Target, a polyhydroxyalkanoic acid synthase from Myxococcia (possibly a single domain of it): MRHSIAHDLTPDMAQKTARAACDHYTTRFAKYEARIVWRDVSNADISFSAKGLRITGKVAVLAQNLVVDIDIPFLLRPFQGRAVDIVQRELNKWIAKAKSGEIV

Starting binder, a nanobody of 126 residues: QVQLQESGGGLVAAGGSLRLSCAASGNTSGIKLTGWYRQAPGKERELVASINNSGVTAHADSVKGRFTISRDNAKNTVYLAMASLKPEDTAVYYCAAIVIDSDDDLTFFLDIKRYWGQGTQVTVSS

Folding the sequences together gives this model.
Amino acid sequence: MRHSIAHDLTPDMAQKTARAACDHYTTRFAKYEARIVWRDVSNADISFSAKGLRITGKVAVLAQNLVVDIDIPFLLRPFQGRAVDIVQRELNKWIAKAKSGEIV
Amino acid sequence: QVQLQESGGGLVAAGGSLRLSCAASGNTSGIKLTGWYRQAPGKERELVASINNSGVTAHADSVKGRFTISRDNAKNTVYLAMASLKPEDTAVYYCAAIVIDSDDDLTFFLDIKRYWGQGTQVTVSS
């Protein structure tokens, strides 16, 4: 499942925003072994582990878009629409934080 | 503490139809997803279809167009309608209930517990 949302942030602010978001969720969901590995300033691999499930994905910070691409296990495909809604809501929340000056 | 009972298996000729039932009892309020799996002799158990509480379904490519998962919420029962059966569909069919124990909207699907039925045999003869 690939989801892209437009932003009008500067490249520096988009990168800072993605870093802040990733750090927040890694801390909040540590019990699911949430892990983020940045390949470069704009691209990260993400993963979560739970009993019997491994979910992996990628984050890309582009000039005009934030992209989240998650490999949804077949078992959870009935929840894909809900997952898209959640990702969209969270990305919009972080972009709003960046525009309000909450991202240092 | 969910109990699952499969029924509706049996012997059927190739091209025939069967309908499997999975009745859930016990503490069923936490069930968010139910799946039908199958295990042929010498093979690993594989998911063939799943359905969530809102009625959204997914089917494996190997059964699309032939199998249909459905549910009756009032009876706590999930069905697998199987049509155009082939000898390669011969397997023990298991239902699994997926209980989700998380209140967090972001991680609800990561805290799952699985409960299995005892299985029902489906044999498709040529």

Residues are numbered sequentially along each chain, not by an antibody scheme. Every structure and outcome here was computed, and none was measured in an experiment.

The site combined helices, strands and loops. The nanobody's CDR1, CDR2 and nearby framework covered a hydrophobic helical patch made of the target's Phe74, Leu75, Pro78 and Phe79. CDR3 reached toward the target's Tyr25, Phe29, Tyr32 and Phe48, bordered by the charged Arg28, Arg82, Arg89 and Glu90. Each variant was built on and compared with the template, the best design up to that point. Replacements are always in the binder.

## Variant 1: positions 50, 56, 98 and 104

With Ser50→Leu, Val56→Ile, Ile98→Arg and Asp104→Asn, the design ranked far lower, and no reliable binding arrangement emerged. In the template, Ser50 grazed the helical patch, Val56 rested on the target's Pro78, and Ile98 on its Leu75. Arginine may have brought charge into a greasy spot, while neutral asparagine could not keep Asp104's salt bridge to the target's Arg28.

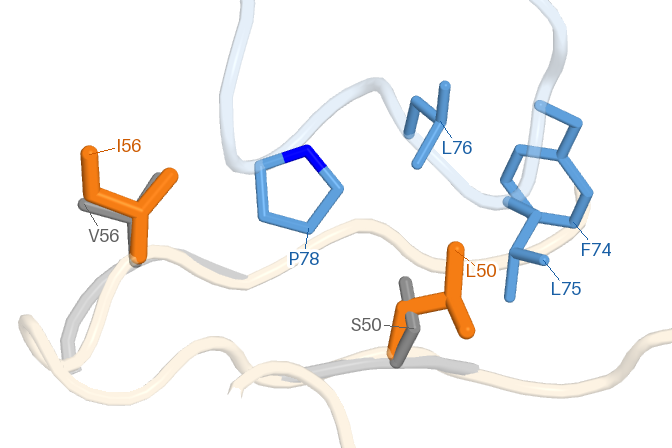
Ser50→Leu and Val56→Ile laid onto the template's pose near Phe74, Leu75 and Pro78, with old side chains gray, new ones orange and target residues blue. Each close-up shows one of several predicted models, with close polar atoms joined by dashes; the discussion ignores those that don't recur across predictions.

## Variant 2: positions 52, 58, 110 and 112

Asn52→Leu, Ala58→Gln, Leu110→Gly and Ile112→Leu made the modelled interaction much weaker and left its geometry uncertain. Asn52 had hydrogen-bonded to the backbone of the target's Pro78, with little Ala58 fitting alongside. Leu110 had lain against the target's Tyr32, Phe48 and Ala50, and Ile112 against Leu53. With several regions altered together, no single cause stood out.

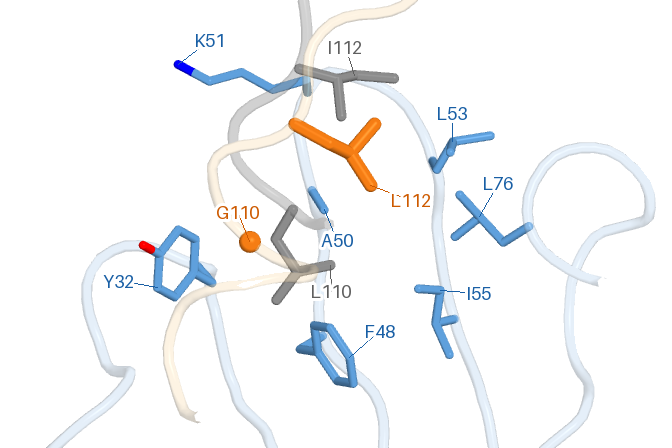
Leu110→Gly and Ile112→Leu near the target's Tyr32, Phe48, Ala50 and Leu53.

## Variant 3: positions 106 and 112

The pair Leu106→Asp and Ile112→Ser ranked lower. Leu106 had nestled against the target's Tyr25, Phe29 and Glu90. Aspartate formed salt bridges with Arg28 and Arg89 instead, but sat near the equally negative Glu90. Ser112 gave up the target's Leu53 and only brushed Lys51. The new ion pairs apparently did not pay for the repulsion and lost hydrophobic contact.

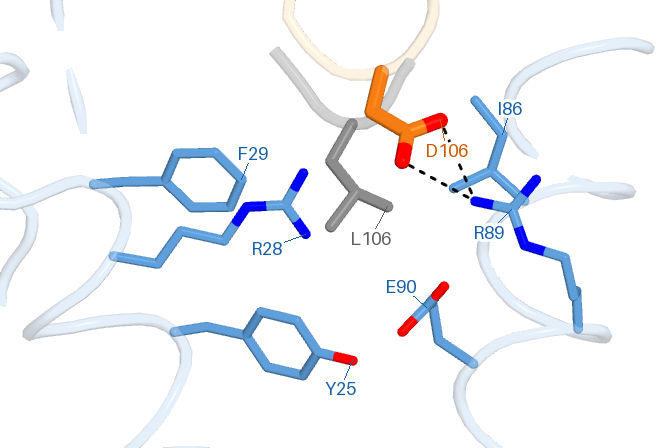
Leu106→Asp among the target's Tyr25, Arg28, Phe29, Arg89 and Glu90.

## Variant 4: positions 52, 105, 106 and 112

Combining Asn52→Phe, Asp105→Asn, Leu106→Lys and Ile112→Leu sent the design far down the ranking, without a dependable placement on the target. Phenylalanine may have been too bulky for Asn52's place beside the target's Pro78 and Phe79. Removing Asp105, the partner of the target's Arg82 and Arg89, and adding lysine also made the loop more positive near those arginines.

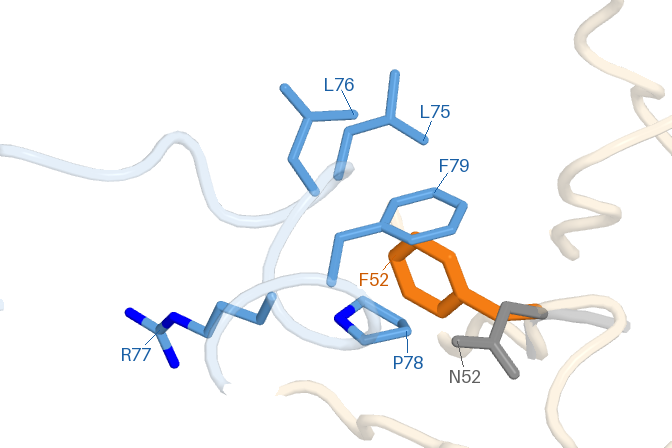
Asn52→Phe laid onto the template's pose beside the target's Pro78 and Phe79.

## Variant 5: positions 52, 56, 59 and 109

After Asn52→Leu, Val56→Arg, His59→Tyr and Phe109→Ile, the modelled interaction was far weaker and the docking unresolved. The CDR2 replacements altered the surface facing the target's Pro78 and Phe74. In CDR3, Phe109 had reached the target's Ile55 and Leu76, a distance that the shorter isoleucine might not span.

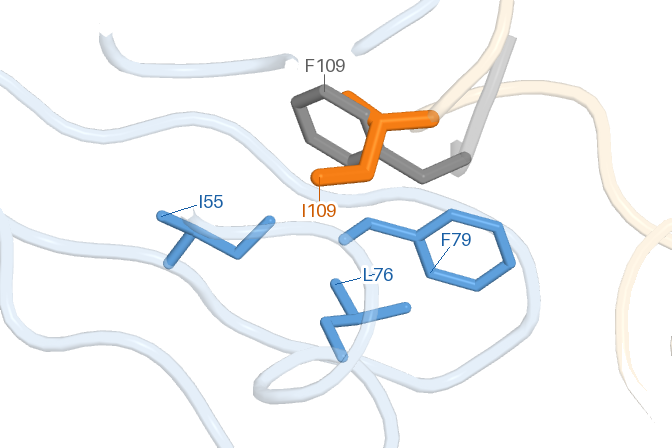
Phe109→Ile near the target's Ile55, Leu76 and Phe79.

## Variant 6: positions 52 and 102

Asn52→Leu with Ser102→Gly ranked much lower, again with no trustworthy pose. Ser102 had made no lasting contact, which cast suspicion on leucine as a poor fit against the target's Pro78 and Phe79. Glycine could also have loosened CDR3, however, so the result did not show that Asn52's hydrogen bond was required.

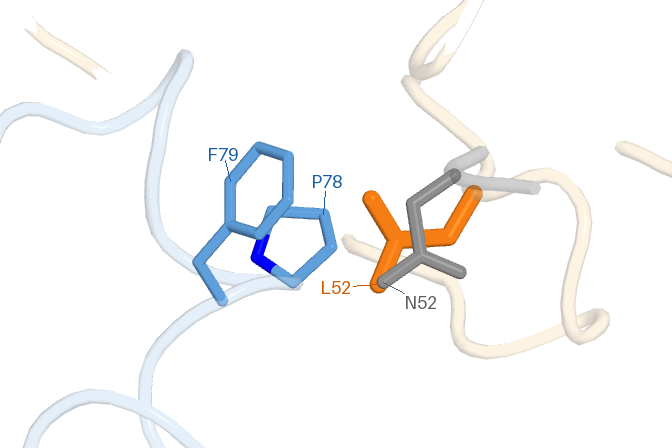
Asn52→Leu beside the target's Pro78 and Phe79.

## Variant 7: positions 52, 56, 59 and 107

The modelled interaction weakened sharply with Asn52→Leu, Val56→Lys, His59→Tyr and Thr107→Val, and the binder found no convincing position. Lysine put a long, charged chain where valine had covered the target's Pro78. Valine at 107 kept the shape of the threonine that had touched the target's Phe29 and Tyr32. Leu52 remained a recurring suspect, though never tested alone.

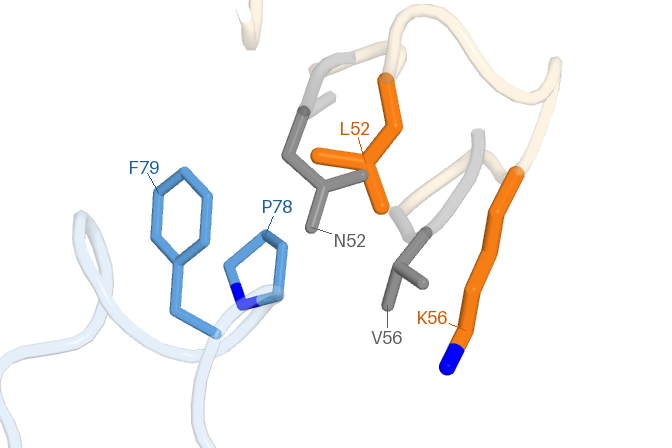
Asn52→Leu and Val56→Lys near the target's Pro78 and Phe79.

## Variant 8: positions 52 and 105

Asn52→Asp and Asp105→Leu together ranked far below the template and gave no credible complex. Aspartate resembles asparagine in shape but lacks the amide group that can donate a hydrogen bond, and its charge may have been unwelcome by the target's Pro78 and Phe79. Leucine could not replace Asp105's salt bridges to the target's Arg82 and Arg89.

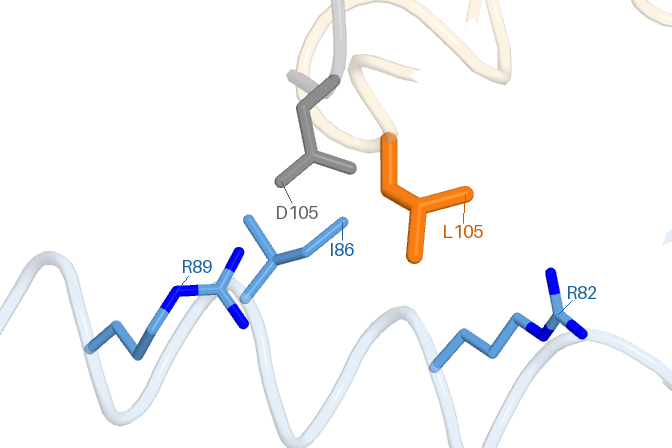
Asp105→Leu near the target's Arg82, Ile86 and Arg89.

## Variant 9: positions 30, 59, 108 and 112

Gly30→Asn, His59→Tyr, Phe108→Trp and Ile112→Leu left the ranking essentially unchanged. Position 30 stayed clear of the target, and Tyr59 skimmed its Phe74 as histidine had. Trp108 kept the target's Phe79 and Arg82 as partners, and Leu112 kept Leu53. Similar chemistry made similar contacts, and the starting design remained the template.

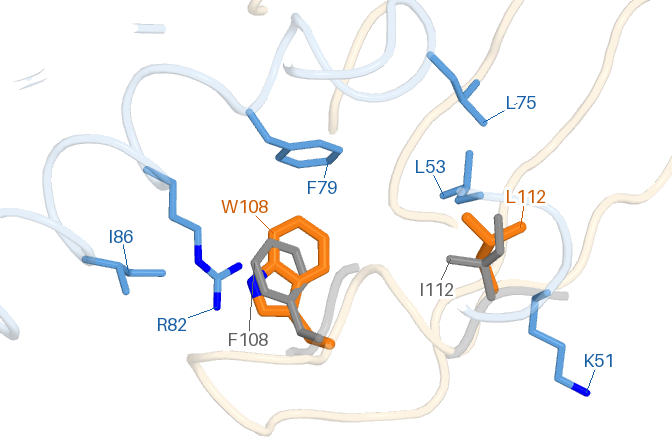
Phe108→Trp and Ile112→Leu near the target's Leu53, Phe79 and Arg82.

## Variant 10: positions 98, 106, 107 and 110

With Ile98→Tyr, Leu106→Tyr, Thr107→Ile and Leu110→Gly, the modelled interaction got stronger, and this variant became the template.

The pose shifted. Tyr98 still met the target's Leu75, while Tyr106 lay against Arg28, Phe29 and Ile86 and hydrogen-bonded to Arg28 and Glu90. Tyrosine suits such a mixed surface, offering a ring for packing and a hydroxyl for polar partners. Ile107 left threonine's place by the target's Phe29 and Tyr32 for Phe79 and Arg82, adding a backbone hydrogen bond with Lys51. Gly110 traded leucine's packing for a backbone hydrogen bond with the target's Tyr32.

The unchanged Phe108 left the target's Arg82 and gained Phe48, Ile72 and Leu76, while Asp104 lost its salt bridge and Phe109 left Ile55. Better burial of Phe108 may have helped, but no one replacement could be credited.

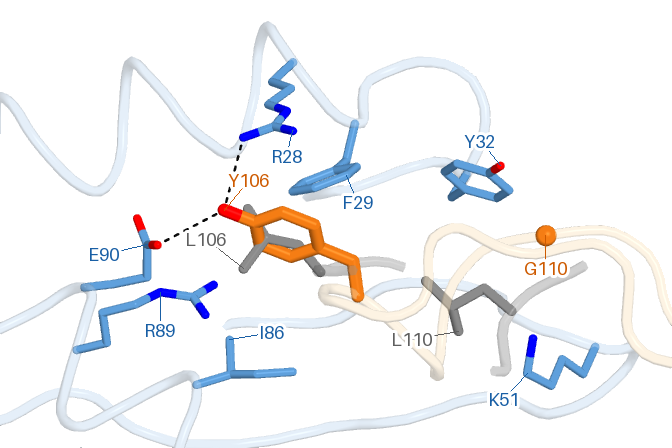
Leu106→Tyr and Leu110→Gly near the target's Arg28, Phe29, Tyr32, Ile86 and Glu90.

## Variant 11: positions 32, 59, 107 and 112

Lys32→Leu, His59→Trp, Ile107→Glu and Ile112→Asp ranked far lower than the new template. Leu32 gained contact with the target's Arg82, and Trp59 with Phe74. But Glu107 exchanged packing on the target's Phe79 and Arg82 for a hydrogen bond to Tyr32, and Asp112 lost touch with the target. Phe108 also withdrew from the target's Phe48 and Ile72, suggesting that the added charges unsettled the loop.

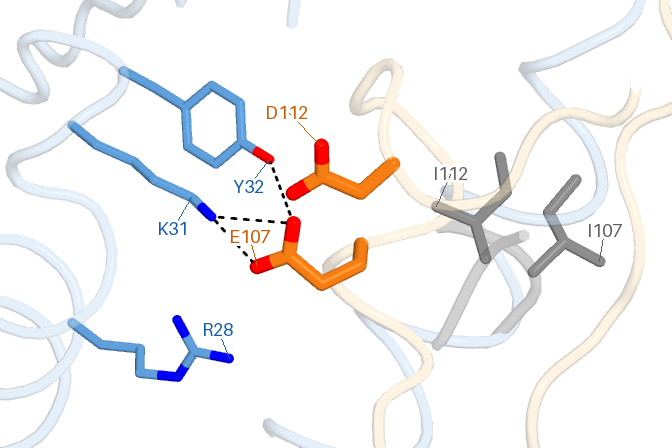
Ile107→Glu and Ile112→Asp, with the old binder laid onto the new pose, near the target's Arg28, Lys31 and Tyr32.

## Variant 12: positions 98, 106, 108 and 109

A much weaker modelled interaction followed Tyr98→Leu, Tyr106→Asp, Phe108→Tyr and Phe109→Leu. Leu98 and Leu109 kept their predecessors' packing partners, but Asp106 merely grazed the target's Arg28. Tyr108 lay against the target's Arg82, outside the pocket of Phe48, Ile72, Leu76, Phe79 and Ala83 that phenylalanine had occupied. Its hydroxyl may have been hard to bury there.

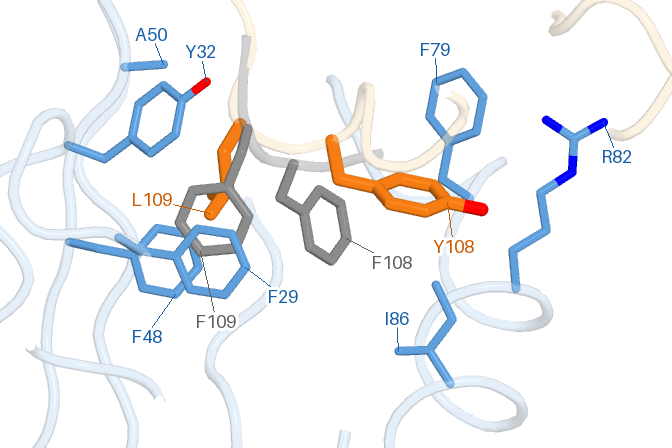
Phe108→Tyr and Phe109→Leu near the target's Phe29, Tyr32, Phe48 and Arg82.

## Variant 13: positions 98 and 102

Tyr98→Phe plus Ser102→Trp ranked higher and took over as the template. Phe98 stayed on the target's Leu75, a partner with no use for a hydroxyl. Where Ser102 had only brushed the target's Lys51, tryptophan settled against Phe79, plausibly covering more hydrophobic surface, although the two effects were not separated. Asp103 gained a salt bridge to the target's Arg28, Asp105's salt bridge with Arg89 gave way to a backbone hydrogen bond, and Gly110 lost its bond to Tyr32.

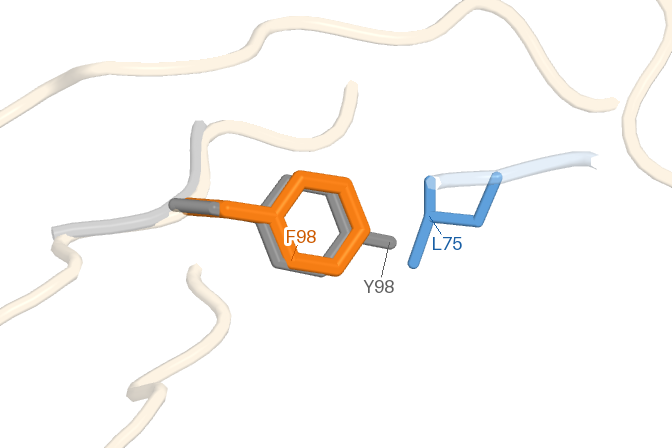
Tyr98→Phe beside the target's Leu75.

## Variant 14: positions 52, 56, 103 and 106

The modelled interaction held about level with Asn52→Ile, Val56→Met, Asp103→Val and Tyr106→Phe, so the template stayed. Ile52 and Met56 both kept contact with the target's Pro78. Val103 lay against the target's Phe29 and Tyr32, while Asp104 took over the Arg28 salt bridge. Phe106 retained tyrosine's packing and added the target's Ile86. In this setting, the hydrogen bonds of Asn52 and Tyr106 were dispensable. The contacts did not explain why isoleucine was tolerated at 52 when earlier variants with leucine had fared so badly.

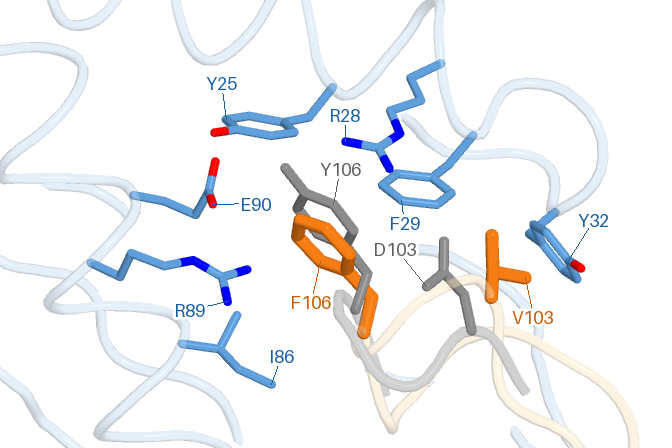
Tyr106→Phe and Asp103→Val near the target's Tyr25, Arg28, Phe29, Tyr32 and Glu90.

## Variant 15: positions 33 and 102

Leu33→Ala and Trp102→Thr dropped the design a long way in rank and left its placement in doubt. Leu33 had covered the target's Leu75, Pro78 and Phe79, and Trp102 had also leaned on Phe79. Shrinking both probably left too little hydrophobic bulk against this patch.

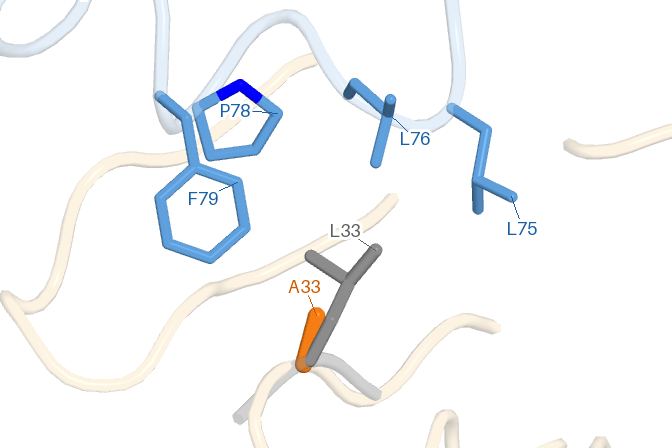
Leu33→Ala laid onto the template's pose near the target's Leu75, Pro78 and Phe79.

## Variant 16: positions 98, 106, 107 and 109

The set Phe98→Ile, Tyr106→Leu, Ile107→Thr and Phe109→Ile weakened the modelled interaction. Ile98 hardly reached the target's Leu75, and Ile109 kept only a faint touch on Tyr32, losing Phe29 and Phe48. Leu106 swung over to the target's Phe79, Arg82, Ala83 and Ile86, while Thr107 moved from Arg82 and Ile86 to Phe29. The smaller side chains seemed to fill the site less well than the rings.

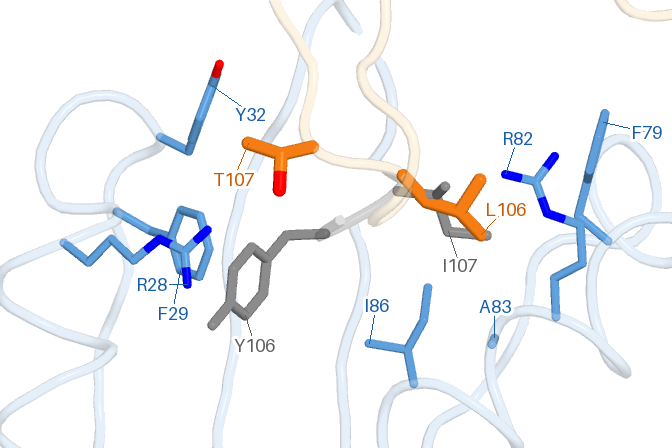
Tyr106→Leu and Ile107→Thr near the target's Phe29, Phe79, Arg82 and Ile86.

## Variant 17: positions 32 and 33

Lys32→Asp with Leu33→Ile ranked lower. The binder's residue 32 barely met the target's Phe79 in either form. Ile33 kept the target's Leu75 and Phe79 but swapped Pro78 for Leu76, and Asp103 lost its salt bridge to Arg28. These modest shifts did not clearly explain the decline, which could have come from altered branching or reversed charge.

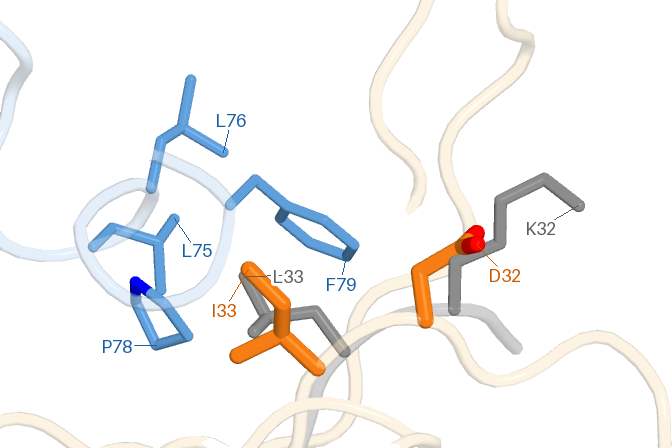
Leu33→Ile and Lys32→Asp near the target's Leu75, Leu76, Pro78 and Phe79.

## Variant 18: positions 102 and 109

With Trp102→Gly and Phe109→Leu, the modelled interaction got weaker. Leu109 preserved packing on the target's Phe29, Tyr32 and Phe48 and added a backbone hydrogen bond with Tyr32. Gly102, however, lost the target's Phe79, and Asp103 and Tyr106 lost their salt bridge and packing, respectively, with Arg28. The missing tryptophan was the likelier cause, through lost surface or a floppier loop.

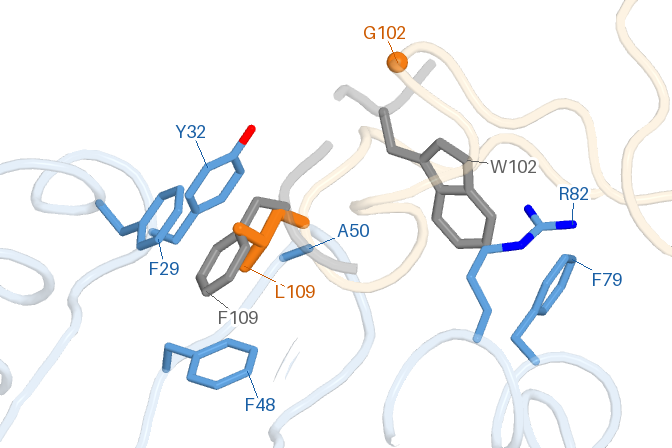
Phe109→Leu and Trp102→Gly near the target's Phe29, Tyr32, Phe48 and Phe79.

## What this target wants from a binder

Variant 13 was the best overall, carrying Ile98→Phe, Ser102→Trp, Leu106→Tyr, Thr107→Ile and Leu110→Gly. It ranked far higher than the starting design, though its predicted interface was only moderately confident.

Its sequence: QVQLQESGGGLVAAGGSLRLSCAASGNTSGIKLTGWYRQAPGKERELVASINNSGVTAHADSVKGRFTISRDNAKNTVYLAMASLKPEDTAVYYCAAFVIDWDDDYIFFGDIKRYWGQGTQVTVSS

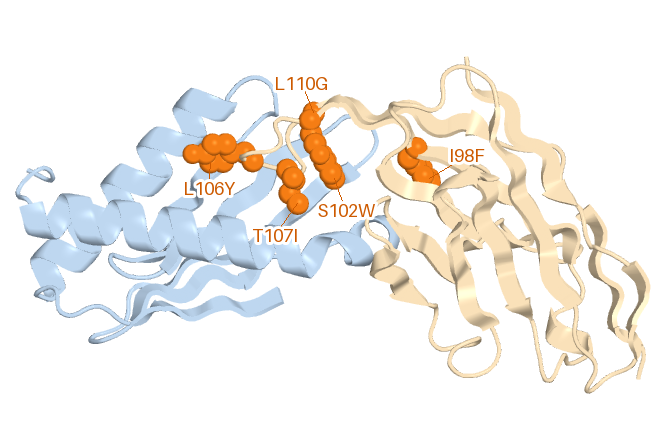
The whole final complex, with the target pale blue, the binder pale orange and side chains that differ from the start as orange spheres.

The predictions favored broad hydrophobic cover for the target's Phe74, Leu75, Pro78 and Phe79. The binder supplied it through Leu33, Leu47, Val56, the small Ala58 and Ala60, and aromatic rings at 98 and 102. Asn52 fitted here, with isoleucine a tolerated alternative in one combination.

Further along CDR3, they favored tyrosine or phenylalanine at 106 against the target's Tyr25, Arg28, Phe29 and Glu90, and isoleucine at 107 against Arg82 and Ile86. Phe108 filled the pocket around the target's Phe48, Ile72 and Leu76, Phe109 covered Phe29 and Tyr32, and Ile112 met Leu53, with glycine at 110 in between. Aspartates at 103 to 105 faced the target's arginines, though individual salt bridges came and went.

The lower-ranked variants suggested avoiding charge at 56, 98, 106 and 107, polar residues at 112, tyrosine at 108, and leucine, phenylalanine or aspartate at 52, as well as shrinking Leu33 or Trp102. Because replacements always came in groups, these were predicted preferences of combinations, and none was established for a single residue.